# A nanobody against an HTH MarR-type domain-containing protein

The starting design is a nanobody (VHH) modelled against an HTH MarR-type domain-containing protein. All structures and outcomes here are computational estimates, and none has been measured.

Target: MARHPTKIVSSEHLVSEECTELSELEYALIMAGNAFNRWMVRCMSAAGEKDMTAIEVSLLHHVSHRERRKKLADICFVLNIEDTHVATYALKKLVARGYVTSEKNGKEVFFSATDAGRALCDRYREVRESCLIATLRESGLTSQQIGEAAQLMRNASGLYDTAARAAASL

Starting design: QVQLVESGGGLVQAGGSLRLSCAASGFTSSIFKSAWFRRAPGKEREFVAAIWAVGGGTFYTDSVKGRFTISRDHAKNTVSLQMNSLRPEDTAVYYCATLLEGEDDPYWGQGTRVTVSA

Numbering runs sequentially along each chain, without an antibody scheme. The binder's Lys33, Ala35, Phe37 and Pro106 gather around target Phe77. CDR2 lies along the target helix spanning Arg154 to Arg165, while acidic CDR3 residues pair with target Arg66, Lys70 and Arg154. Each step applies its swaps to the incumbent, the best design so far, and they carry forward only if the prediction improves.

## 1. G57Q

With G57Q in CDR2, predicted binding is weaker. Gly57 only grazes target Gly158 and Thr162, and the glutamine variant cannot be placed reliably, so the cause is unclear.

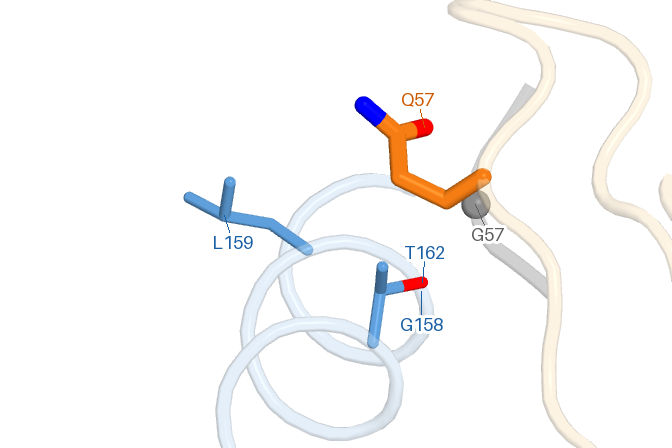
G57Q near target Gly158, Leu159 and Thr162, with the old residue gray, the new one orange and target residues blue. Here and below, any dashes link polar atoms that lie close in one sampled model; a bond that most other predictions lack is treated as absent in the text.

## 2. F32L, W52Y, G102K

F32L, W52Y and G102K leave computed binding about level. In CDR1, Leu32 rests against target Arg154 as phenylalanine does. In CDR2, Tyr52 trades tryptophan's hydrogen bond to target Ser157 for one to Asp161. CDR3 position 102 has no lasting contact either way.

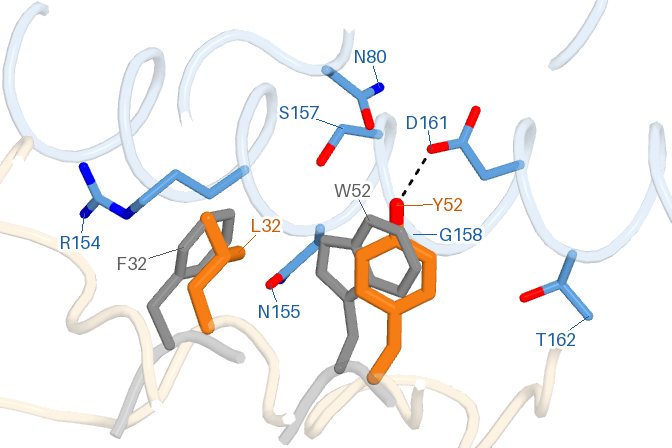
W52Y and F32L with target Arg154, Ser157 and Asp161.

## 3. G57H

G57H makes no appreciable difference in silico. Histidine lies against target Gly158 and Leu159, suggesting room for a ring, but the added contact brings no clear benefit. The starting design remains the incumbent.

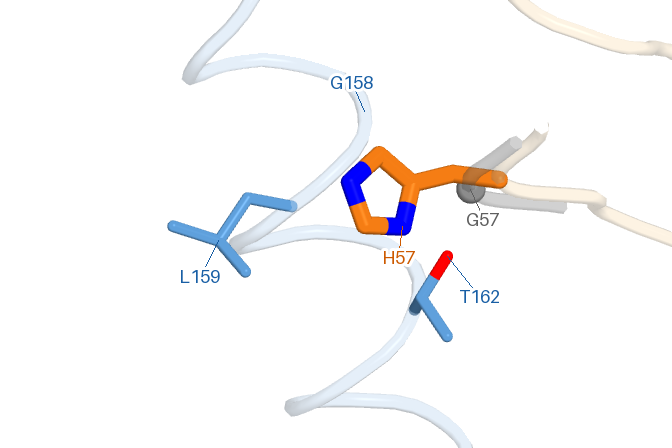
G57H beside target Gly158, Leu159 and Thr162.

## 4. A35V, W52Y, L99Y

The modelled interface deteriorates with A35V, W52Y and L99Y. In the incumbent, Ala35 meets target Phe77 and Leu99 meets target Val78. Larger side chains may crowd this hydrophobic patch, but the variant has no dependable pose and no single swap can be blamed.

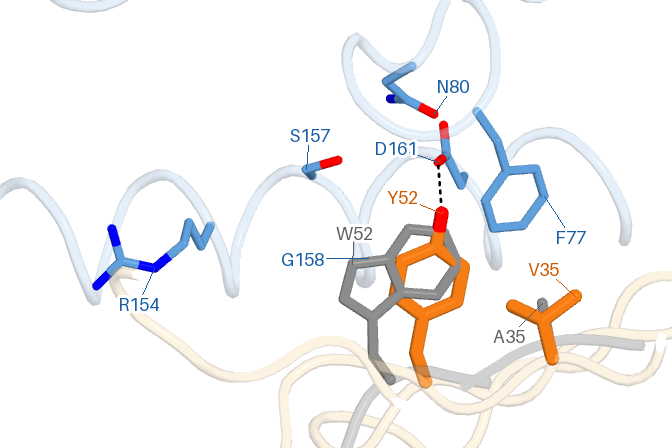
W52Y and A35V with target Phe77, Ser157 and Asp161.

## 5. K33E

K33E in CDR1 is expected to give a weaker binder. Lys33 lies against target Phe77 and hydrogen-bonds to its backbone. Glutamate is shorter and cannot donate that bond, a plausible explanation, though its placement is uncertain.

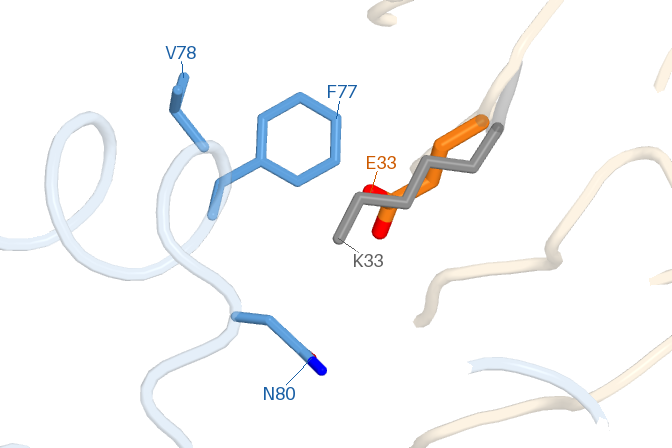
K33E near target Phe77, Val78 and Asn80.

## 6. D104Y

With D104Y in CDR3, predicted binding is stronger. Asp104 hydrogen-bonds to target His65 and forms a salt bridge with Arg66; tyrosine gives these up to lie against target Val78. Binder Arg45 and Trp108 also gain packing against target Glu108 and Ala73, respectively. Covering hydrophobic surface may outweigh the lost polar contacts. The swap joins the incumbent.

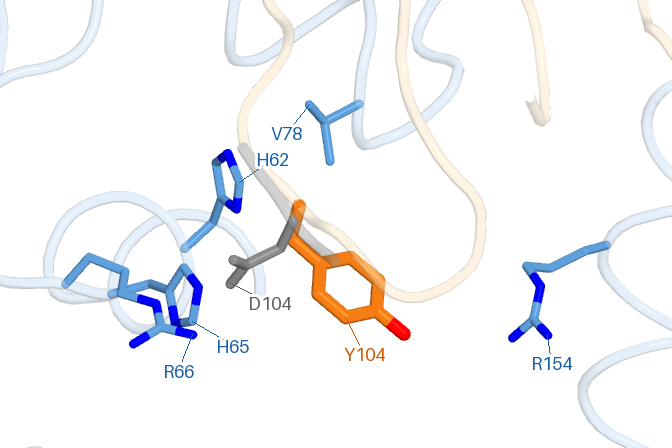
D104Y with target His65, Arg66 and Val78.

## 7. W52Y

W52Y alone leaves predicted binding essentially unchanged. Tyrosine keeps the packing against target Gly158 and Asp161 and moves the hydrogen bond from Ser157 to Asp161. The rings appear interchangeable, and the incumbent keeps Trp52.

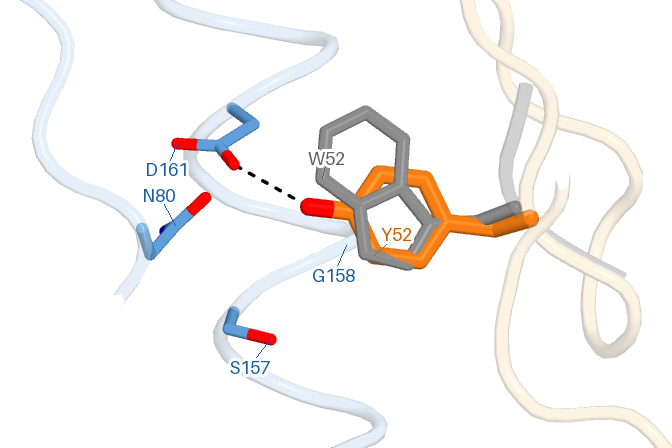
W52Y beside target Ser157, Gly158 and Asp161.

## 8. F32L, W52Y, Y104D

The combination of F32L, W52Y and Y104D underperforms in silico. No trustworthy pose emerges. Removing Tyr104 from target Val78 is the likeliest cause, since it undoes step 6 and the other swaps are tolerated in step 2.

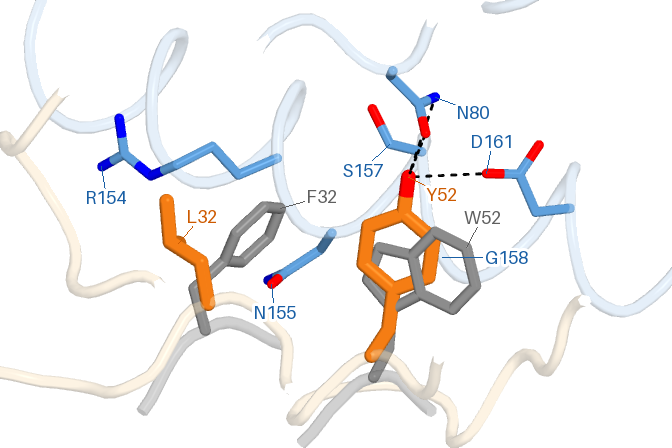
W52Y and F32L near target Arg154, Gly158 and Asp161.

## 9. W52H

Computed binding goes down with W52H. Histidine touches target Gly158 and hydrogen-bonds to Asp161, but loses tryptophan's packing on Asp161 and bond to Ser157. Packing against target Ala73, Asp74 and Glu108 also falls away elsewhere. The smaller ring may cover too little of the helix.

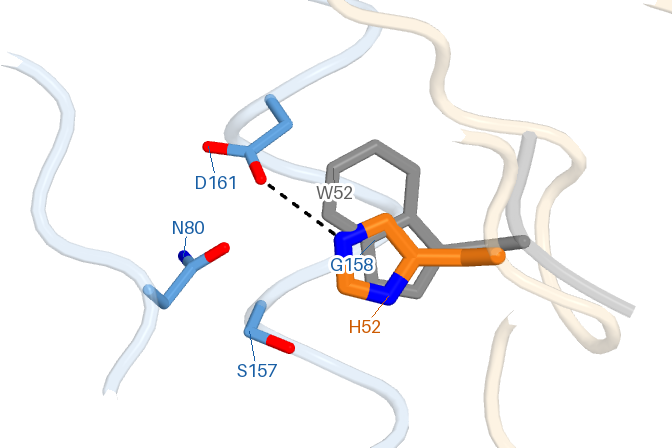
W52H with target Ser157, Gly158 and Asp161.

## 10. F32W, W52L, A97I

F32W, W52L and A97I make predicted binding much weaker. The original residues contact target Arg154, the Ser157 to Asp161 stretch and Phe77, respectively, so several parts of the interface change at once. Without a reliable pose, their effects cannot be separated.

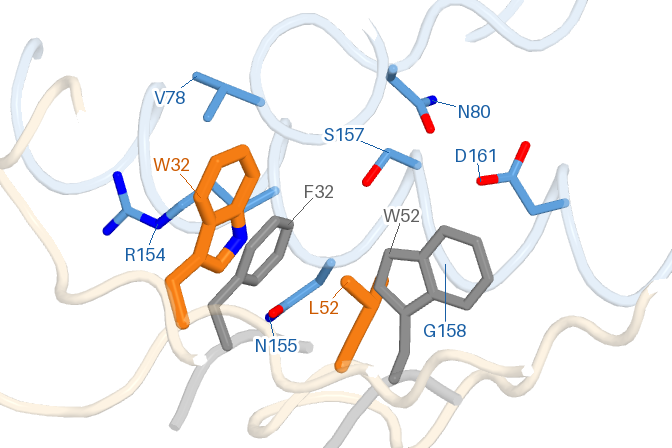
W52L and F32W with target Arg154, Ser157 and Asp161.

## 11. F32R

The modelled interface deteriorates sharply with F32R. Phe32 rests against target Arg154, and arginine would put a positive charge beside another. Repulsion is a reasonable inference, although the variant's pose is unresolved.

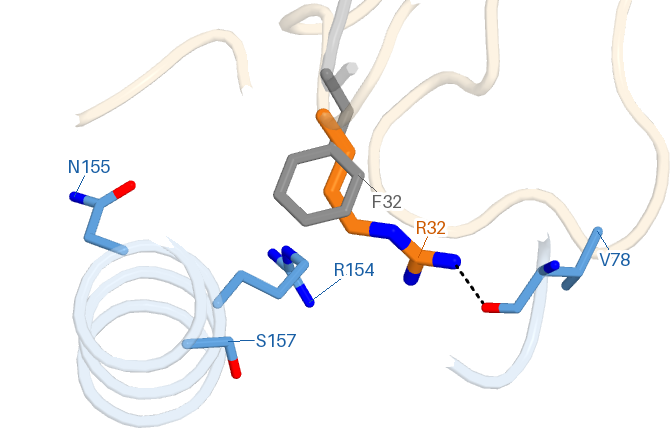
F32R near target Val78, Arg154 and Asn155.

## 12. K33I, A35M, T58G

K33I, A35M and T58G are expected to give a far weaker binder. Isoleucine cannot reproduce Lys33's hydrogen bonds to target Asn80 and the Phe77 backbone, and methionine may crowd Phe77. Binder Thr58 bonds to target Thr162 through its backbone, which glycine could still do. No credible pose is available to check these ideas.

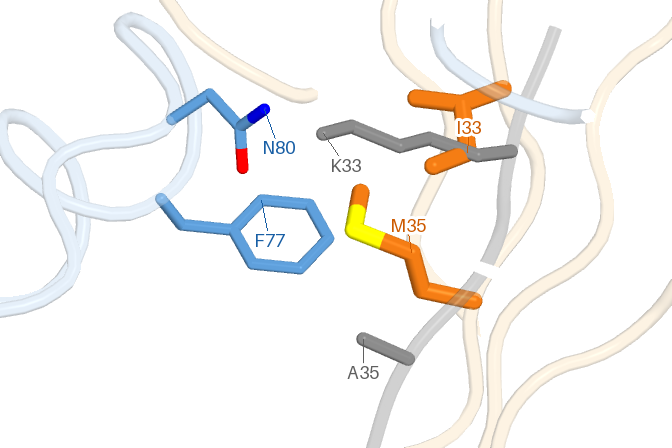
K33I and A35M beside target Phe77 and Asn80.

## 13. W52Y, G57F, P106V

The modelled interface improves with W52Y, G57F and P106V. Phe57 spreads over target Gly158, Leu159 and Thr162, where glycine makes little contact. Tyr52 hydrogen-bonds to target Asp161, and Val106 keeps proline's packing against target Asp74 and Phe77, though not Val78. Salt bridges to target Arg154 and Lys70 are lost.

Since W52Y alone is neutral, the new phenyl ring is a plausible source of the gain, but it is not tested separately. All three swaps carry forward.

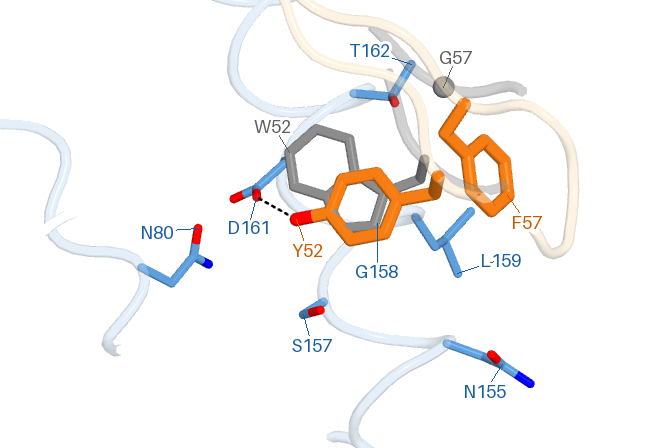
W52Y and G57F with target Gly158, Leu159, Asp161 and Thr162.

## 14. S34T, Y52H, Y104F

With S34T, Y52H and Y104F, computed binding goes down. Binder position 34 still only brushes target Phe77, and Phe104 preserves the packing against target His65 and Val78. His52 loses tyrosine's contact with target Ser157 and hydrogen bond to Asp161, making it the main suspect, in line with step 9.

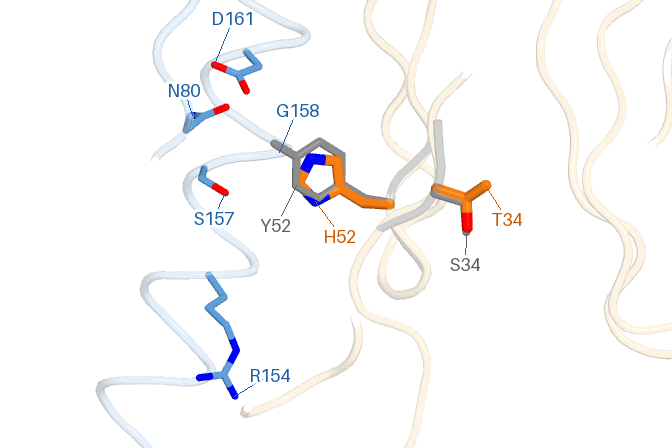
Y52H and S34T near target Ser157, Gly158 and Asp161.

## 15. F32Y, Y52Q, L99V

The variant with F32Y, Y52Q and L99V underperforms in silico. Tyr32 stays against target Arg154, while Val99 contacts target Phe77 instead of Val78. Gln52 replaces ring packing and the bond to target Asp161 with hydrogen bonds to the target backbone at Arg154 and Gly158. Losing the ring may matter, but framework contacts also rearrange.

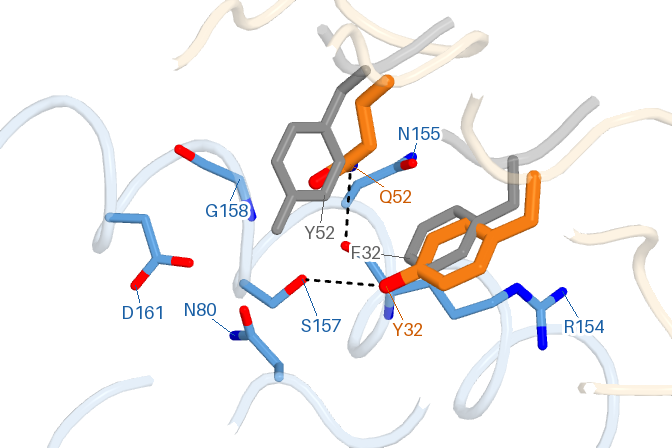
Y52Q and F32Y with target Arg154, Gly158 and Asp161.

## 16. S34T, A97L, Y107D

S34T, A97L and Y107D make predicted binding much stronger. In CDR3, Ala97 hardly reaches target Phe77 in the incumbent, whereas leucine presses against both Phe77 and Asp74. Tyr107 has no persistent contact, but aspartate forms salt bridges with target Arg66 and Arg68. Thr34, like serine, only skims target Phe77.

Fuller packing and a better charge match to the basic loop probably explain the gain, in unknown shares. All three swaps enter the incumbent.

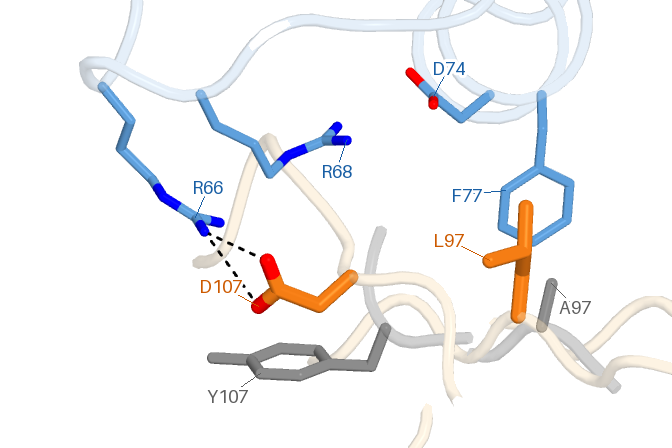
A97L and Y107D with target Arg66, Arg68, Asp74 and Phe77.

## 17. L97I

L97I is expected to give a weaker binder. Isoleucine retains contact with target Phe77 but not Asp74. Binder Leu99 also leaves target Phe77, and binder Asp105 loses its salt bridges to target Arg66 and Lys70. As the isomers are equal in size, branching next to the backbone probably fits less well.

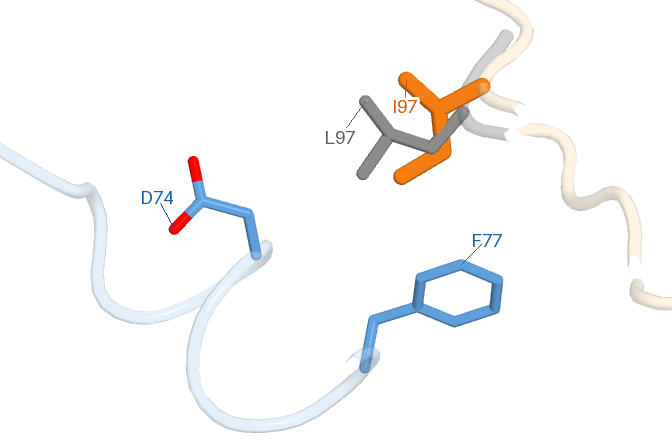
L97I beside target Asp74 and Phe77.

## 18. G102V, Y104N, D105G

Computed binding goes down steeply with G102V, Y104N and D105G. Asp105 forms salt bridges with target Arg66, Arg68 and Lys70, all of which vanish with glycine. Tyr104, which now hydrogen-bonds to target Arg154, gives way to an asparagine against target Val78. Val102 finds no stable contact, and binder Val106 loses its hold on target Arg68, Phe77 and Val78. Removing the charge is a likely contributor, though it is not isolated.

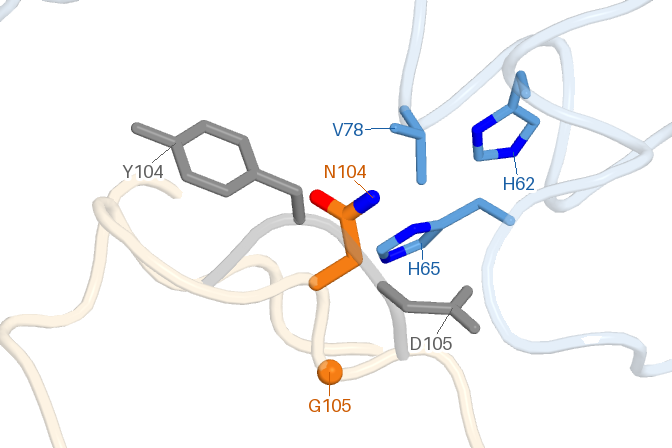
D105G and Y104N near target His62, His65 and Val78, with the old binder laid onto the new pose.

## The resulting design

The best design is the incumbent from step 16, carrying S34T, W52Y, G57F, A97L, D104Y, P106V and Y107D. Its predicted binding is much stronger than the start's, and its interface is modelled with confidence.

Final design: QVQLVESGGGLVQAGGSLRLSCAASGFTSSIFKTAWFRRAPGKEREFVAAIYAVGGFTFYTDSVKGRFTISRDHAKNTVSLQMNSLRPEDTAVYYCLTLLEGEYDVDWGQGTRVTVSA

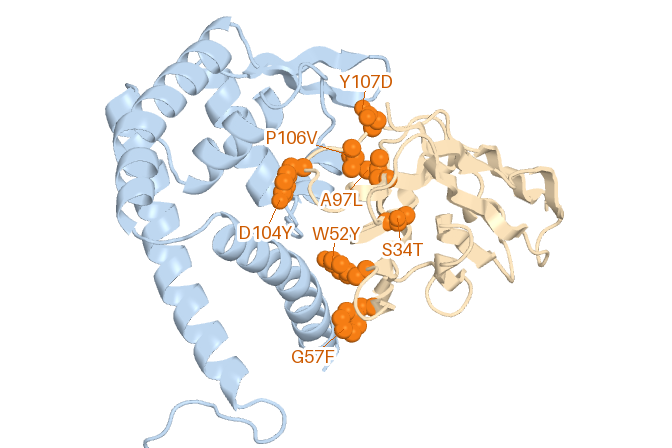
The whole final complex, with the target pale blue, the binder pale orange and side chains that differ from the start as orange spheres.

## What this target wants

Around target Asp74, Phe77 and Val78, the predictions favor closely fitted hydrophobic packing from binder Ala35, Leu97, Leu99, Val106 and Trp108, with Lys33 bonding to the target backbone. At the target's basic loop of Arg66, Arg68 and Lys70, they favor acidic partners at binder positions 105 and 107, although that evidence comes from combined swaps. At binder position 104, tyrosine is preferred to aspartate.

Along the target helix from Arg154 to Arg165, the predictions favor broad rings on the binder: Phe32 against target Arg154, tyrosine or tryptophan at 52 for packing plus a hydrogen bond, and probably phenylalanine at 57.

Single swaps argue against arginine at binder position 32, glutamate at 33, histidine at 52, glutamine at 57 and isoleucine in place of Leu97. Combined swaps suggest, less firmly, avoiding extra bulk at 35 and keeping the negative charge at 105.